User: How does an antibody grip a sheet where greasy side chains lie among glutamates, beside a stretch carrying basic and aromatic groups? That is the problem posed by this site on the bacterial small ribosomal subunit protein bS6.

Target: MAKVTANYEVVYIVDPAQGEESIAAMVAKFKALAEQHGSAVEVEEWGARKLAYPINYKNDGYYVLMTFTSGPEFPKELDRVLGITEGVMRSMIVCKGE

Starting antibody Fv: VH: QVQLVQSGAEVKKPGASVKVSCKASGYTFTDYIMNWVRQATGQGLEWMGWMAPENGLTGYAQKFQGRVTMTRNTSISTAYMELSSLRSEDTAVYYCARSDYPWVPVGLFSFAVWGQGTTVTVSS VL: QSVLTQPPSVSAAPGQKVTISCSGSSSNSGSYIVYWYQQLPGTAPKLLIYSNKRRPSGIPDRFSGSKSGTSATLGITGLQTGDEADYYCGTEEQTDEVTAVFGGGTKLTVL

The predicted pose of the binder on its target:
Amino acid sequence: MAKVTANYEVVYIVDPAQGEESIAAMVAKFKALAEQHGSAVEVEEWGARKLAYPINYKNDGYYVLMTFTSGPEFPKELDRVLGITEGVMRSMIVCKGE
Amino acid sequence: QVQLVQSGAEVKKPGASVKVSCKASGYTFTDYIMNWVRQATGQGLEWMGWMAPENGLTGYAQKFQGRVTMTRNTSISTAYMELSSLRSEDTAVYYCARSDYPWVPVGLFSFAVWGQGTTVTVSS
Amino acid sequence: QSVLTQPPSVSAAPGQKVTISCSGSSSNSGSYIVYWYQQLPGTAPKLLIYSNKRRPSGIPDRFSGSKSGTSATLGITGLQTGDEADYYCGTEEQTDEVTAVFGGGTKLTVL
């Protein structure tokens, strides 16, 4: 069967109250997960930033951009894992094309 | 296909108000923050503010505080920018521009989708 | 408010390379994210580069971006006459409020 790969981008926002060590571990975890299921993985930490409006009464978030190439099943799994990870306030995965 | 279509050109006298509309199509209107940017003739881009269609929250550039109101009508997927107490210096092309990331409340000012622009001329 | 400084104009011949600089103050945390826009005459701006170096779908790889601290560069190789436009950098300001700021723009002339 032909495998269809595409370029994906995820932006996720971590509650800064997690602390620097927990945030670093979280970033490393998701990077490793993407490396297991895809290729061309890059991470850019946008860092602590003010939110334009509050999420769960928080005014700050720690922003991470990760890009990767994979088949369509991994973005579904990544979305699920991000959604159940404590401290992830918001996440969004976008397909950027093949 | 994602598209932003703006209302037509306006000619106004000093002291009047103008309300520019921006109708969105091809995506879920309430998922993305809308921005307004203007450009006077021969000048650069000037960001005016953002509006979140989901809840109507806004943030305005300090220069426009007190004169600008950004609103929406979610039932027709339309954003509005109203600028009051117009002056000749407000003569410009006004653009709506959508943020590229849904459900991200931070001002990520990546705008791949722009309206065609609305020319507002303020003259006596 | 931070000021993003761009040269007012640059020029080069078809097929050559040009760079456009963008410099200014930003957050002391180093979380400076730069966007680049192309504006062809009479049209709305078009996103060329986001997140300092990334290209949206449909933007050819002869457009490139880089950033070092508060200084950013747009590179354009293989210049074409259709590249003649105004180019703007943009970023977000992280002081008391979250706001956008654009550079003053650079007019590229292809001679």

Expert: It has to cover nonpolar surface while leaving charged groups either partners or access to water. Every structure and effect discussed here comes from computation, not experiment. Numbering runs sequentially along each chain rather than by an antibody scheme. Binder residues are labelled heavy or light, and unlabelled residues belong to the target.

User: What does heavy P105F do in CDR-H3?

Expert: Predicted affinity stays about level, so proline remains. Proline lies against Y53 and I55 and makes a backbone hydrogen bond with A52. Phenylalanine instead reaches V11, I13, Y63 and R90 through M92, while heavy W103 picks up Y53. The exchange appears roughly even.

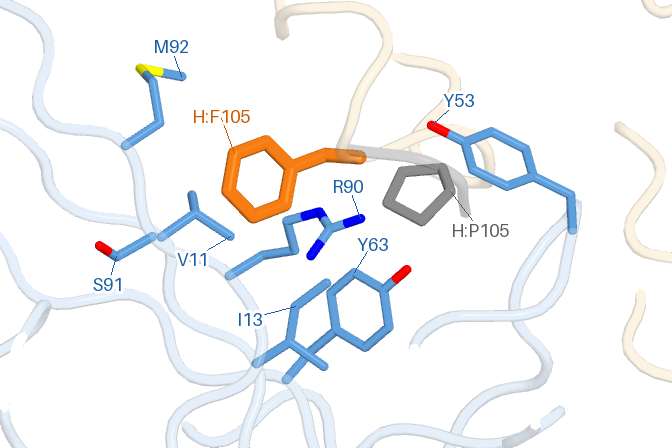
Heavy P105F is shown with the old side chain gray, the new one orange, and target residues including V11, Y53, Y63 and M92 blue. The close-ups each come from a single predicted structure, whose polar contacts are dashed; the text goes by what most predictions agree on, which may be fewer bonds.

User: And heavy V106I/light T95Y?

Expert: There is little change in predicted affinity, and neither edit is kept. In CDR-H3, valine's contact with Y63 gives way to isoleucine's faint touch on A52. In CDR-L3, tyrosine preserves threonine's backbone hydrogen bond to K50, an interaction that need not depend on the side chain.

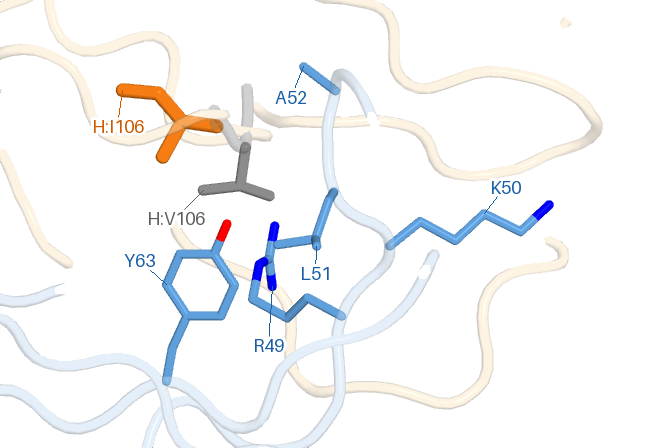
Heavy V106I appears with R49, K50, L51, A52 and Y63.

User: How does heavy L108K/light R54H fare?

Expert: Predicted affinity falls, so the starting design stands. Heavy L108 in CDR-H3 rests against W46 and Y63; lysine retains W46 but brings a positive charge near R49. Light R54 in CDR-L2 forms a salt bridge with E42 and contacts L65 and T67, whereas histidine only grazes E42 and E44. The pose also shifts. Repulsion and the lost salt bridge are both plausible costs, which this variant cannot separate.

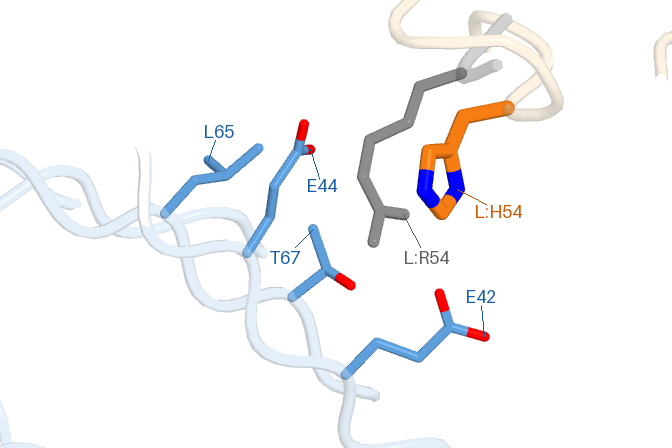
Light R54H is drawn with E42, E44, L65 and T67.

User: What about heavy Y101A/P105A?

Expert: The pair lowers predicted affinity and is dropped. Heavy Y101 hydrogen-bonds to E9 and covers V11 and M92, while heavy P105 holds the target loop around A52. Neither alanine keeps a steady contact, and light S51 and light N52 lose their hydrogen bonds to the target. Stripping CDR-H3 may loosen the wider interface, though neither edit can be blamed alone.

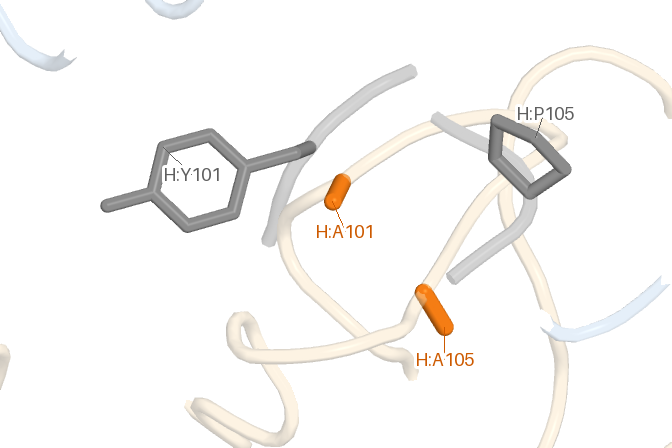
Heavy Y101A/P105A is shown with the old binder laid onto the new pose.

User: What happens with heavy V106A?

Expert: Predicted affinity is essentially unchanged, and valine stays. Alanine still reaches Y63. Together with the isoleucine variant, this suggests that exact side-chain size matters little here.

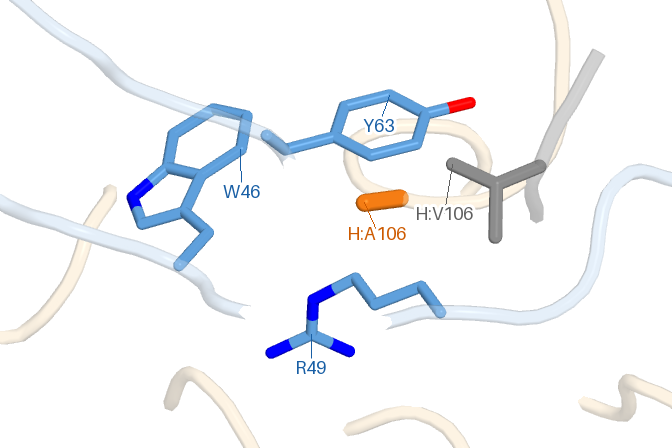
Heavy V106A appears with W46, R49 and Y63, with the old binder laid onto the new pose.

User: And light S51F/R54Y in CDR-L2?

Expert: Predicted affinity rises, making this the best design so far. Serine's hydrogen bonds to E44 and W46 give way to a phenyl ring against V11, W46 and L65, a nonpolar patch that plausibly suits it. Light Y54 gives up arginine's salt bridge with E42 but still lies against L65 and T67, and it hydrogen-bonds to E44. Nearby, light K53 gains a salt bridge with E44 as light N52 loses its bond there. Both edits carry forward, with their separate contributions unresolved.

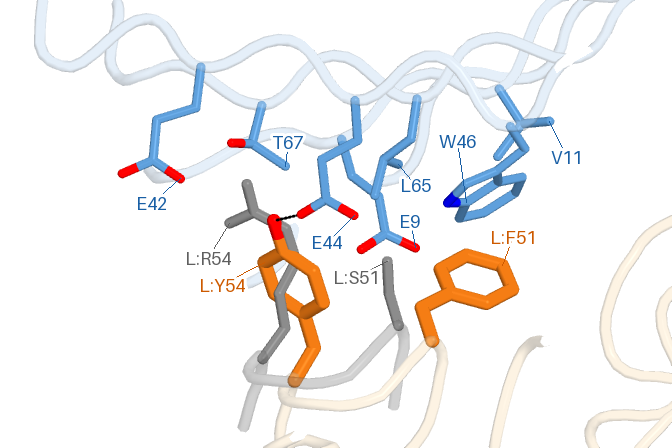
Light S51F/R54Y is shown among V11, E42, E44, W46, L65 and T67.

User: What does light S31Y do on that background?

Expert: It raises predicted affinity and joins the best design so far. This CDR-L1 position keeps its backbone hydrogen bond to R49, and the new ring settles against W46. Heavy E54 also gains a hydrogen bond to Y53. The likely benefit is added aromatic contact without sacrificing the existing bond.

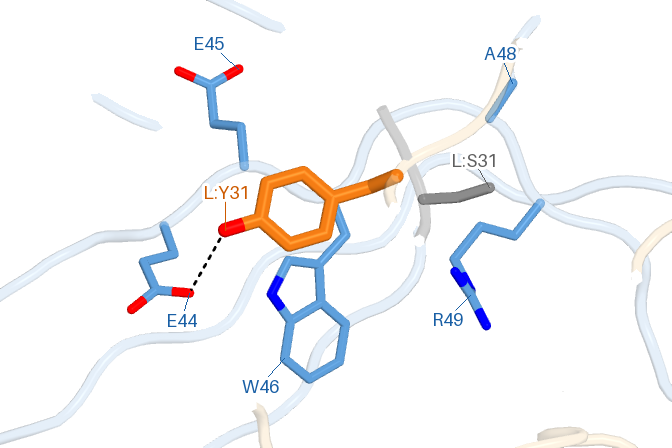
Light S31Y is drawn with E44, E45, W46, A48 and R49.

User: How about heavy P105K?

Expert: Predicted affinity drops, so proline is retained. Lysine preserves the backbone bond with A52 and the contacts with Y53 and I55, but puts its charge near R90, and heavy W103 loses touch with M92. Since phenylalanine is tolerated here in the starting design, repulsion is a likelier explanation than a strict need for proline.

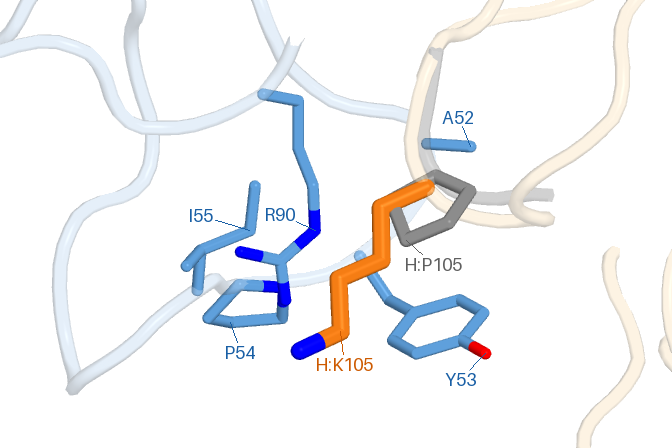
Heavy P105K appears with A52, Y53, I55 and R90.

User: What comes of heavy W50F in CDR-H2?

Expert: Predicted affinity holds about steady, and the edit is not adopted. Tryptophan leans on Y53, while the smaller phenylalanine only brushes A52. That particular contact with Y53 seems to contribute little.

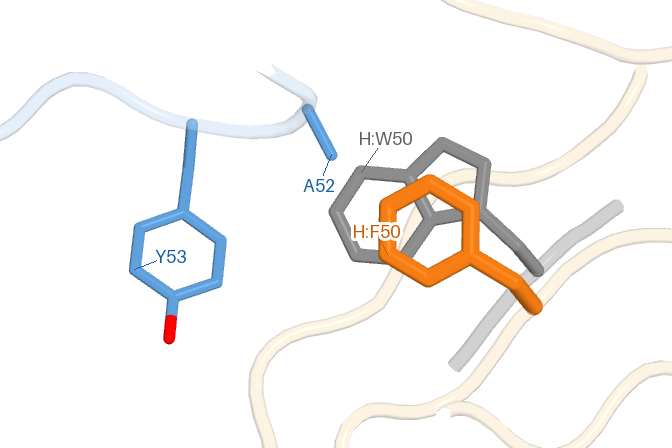
Heavy W50F is shown beside A52 and Y53.

User: And heavy V104G in CDR-H3?

Expert: Predicted affinity rises, and this variant becomes the best design so far. Valine rests against Y53, whereas glycine only skims A52 and Y53, so local contact does not explain the gain. However, heavy Y101 regains a contact with V11 that disappears with the CDR-L2 edits. Glycine's small size and backbone freedom may let the loop settle more favorably.

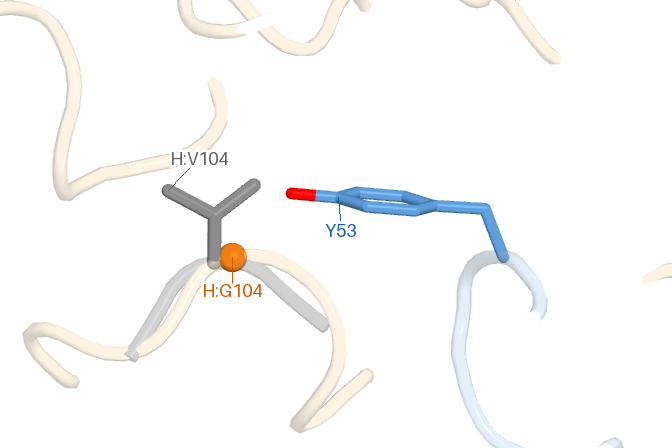
Heavy V104G is drawn with Y53.

User: What does heavy A52N/light V98Y give?

Expert: A fall in predicted affinity, so both are discarded. In CDR-H2, asparagine replaces alanine's nonpolar contact with Y53 by a hydrogen bond. In CDR-L3, valine touches both K50 and A52, but tyrosine keeps only A52. Heavy Y101 also slips off V11. The new bond apparently does not offset the lost packing, though either edit could be responsible.

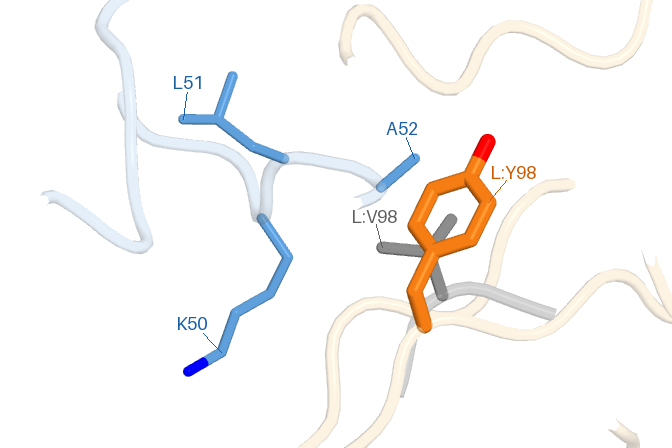
Light V98Y appears with K50, L51 and A52.

User: How does light E92W fare in CDR-L3?

Expert: Predicted affinity declines, and glutamate stays. Its salt bridge with R49 is replaced by a glancing contact from tryptophan. Light I33 also loses R49, and heavy Y101 loses V11. Here a complementary charge seems more useful than a large ring.

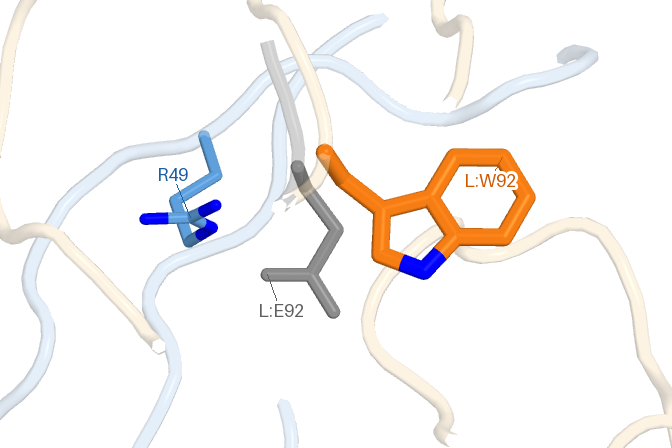
Light E92W is shown with R49.

User: What about light F51N?

Expert: Predicted affinity falls sharply, and the edit is rejected. Phenylalanine spans V11, W46 and L65, but asparagine reaches only W46, and the framework residue light Y50 no longer lies against E9. A short polar amide is probably a poor cover for this hydrophobic patch.

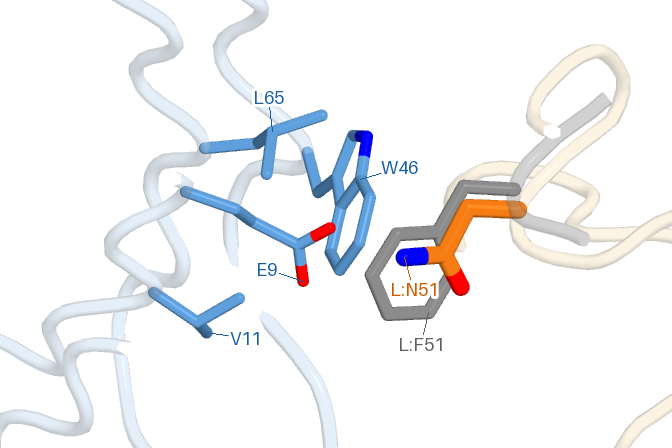
Light F51N is drawn with E9, V11, W46 and L65.

User: And light F51E?

Expert: This lowers predicted affinity, so phenylalanine stays. Glutamate keeps only W46 from the patch and places a negative charge near E9, which loses its hydrogen bonds to heavy Y101 and light Y50. Lost coverage and repulsion probably both hurt. Light Y31 gains a hydrogen bond to E44 and light Y54 reaches K96, which may be why the fall is smaller than with asparagine.

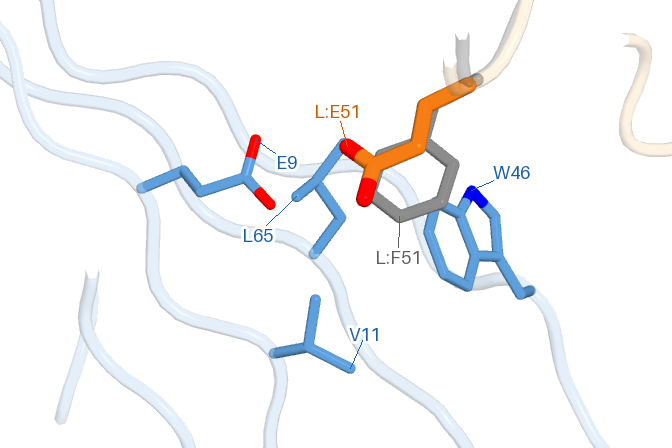
Light F51E appears among E9, V11, W46 and L65.

User: What happens with heavy N55Y in CDR-H2?

Expert: Predicted affinity goes down, and asparagine is kept. It makes only marginal contact with Y53, and tyrosine finds no steady partner on the target. These contacts do not explain the loss.

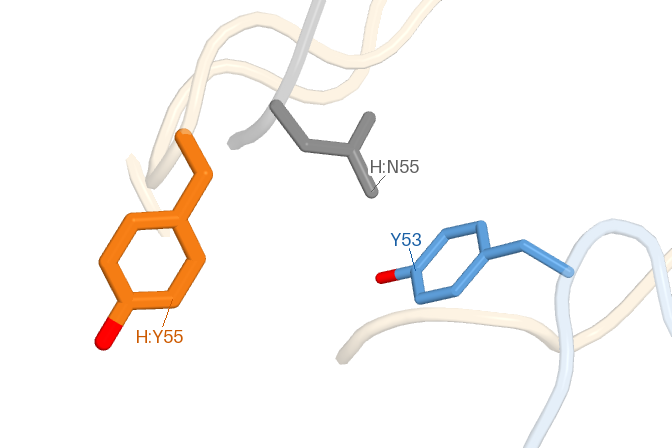
Heavy N55Y is shown with Y53.

User: How about light F51I/D96Q?

Expert: Predicted affinity falls, and neither edit carries forward. Isoleucine touches W46 but misses V11 and L65. In CDR-L3, glutamine loses aspartate's backbone hydrogen bond to K50, and light T95 loses its own. Being hydrophobic may not be enough at light position 51 without the ring's reach, but the paired edit leaves that uncertain.

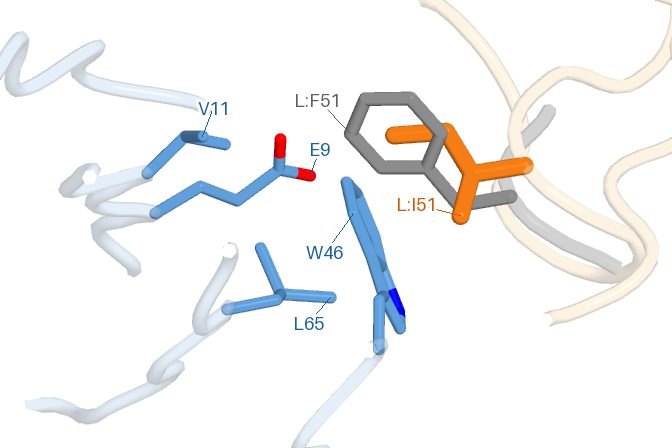
Light F51I is drawn beside E9, V11, W46 and L65.

User: Which design is best overall?

Expert: The one combining heavy V104G with light S31Y/S51F/R54Y. Its predicted affinity is far above that of the start, and its interface is modelled with confidence.

Final design: VH: QVQLVQSGAEVKKPGASVKVSCKASGYTFTDYIMNWVRQATGQGLEWMGWMAPENGLTGYAQKFQGRVTMTRNTSISTAYMELSSLRSEDTAVYYCARSDYPWGPVGLFSFAVWGQGTTVTVSS VL: QSVLTQPPSVSAAPGQKVTISCSGSSSNSGYYIVYWYQQLPGTAPKLLIYFNKYRPSGIPDRFSGSKSGTSATLGITGLQTGDEADYYCGTEEQTDEVTAVFGGGTKLTVL

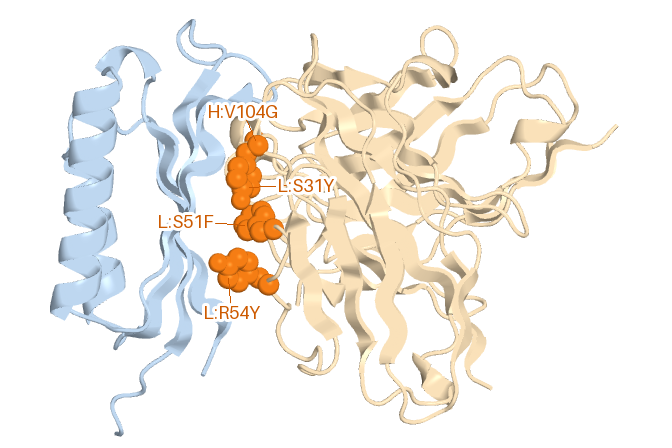
The whole final complex is shown with the target pale blue, the binder pale orange, and side chains that differ from the start as orange spheres.

User: What does this target want from a binder?

Expert: The predictions favor aromatic cover around W46. The clearest case is light F51, which spans V11, W46 and L65. Light Y31 adds another ring against W46, and light Y54 combines contact at L65 and T67 with a hydrogen bond to E44, although its own benefit is never isolated.

Around that patch, they favor partners for the target's charges: acidic light E92 for R49, basic light K53 for E42 and E44, and hydrogen-bonding tyrosines at heavy 101 and light 50 for E9. CDR-L3 holds K50 through backbone bonds. In CDR-H3, heavy W103, heavy P105 and heavy L108 supply nonpolar contact, and glycine is preferred to valine at heavy 104. Heavy 50 and heavy 106 tolerate conservative changes.

The predictions argue against small polar or acidic side chains at light 51, trading the R49 salt bridge for bulk, and trimming heavy Y101 and heavy P105 together. They also disfavor like charges beside E9, R90 and possibly R49.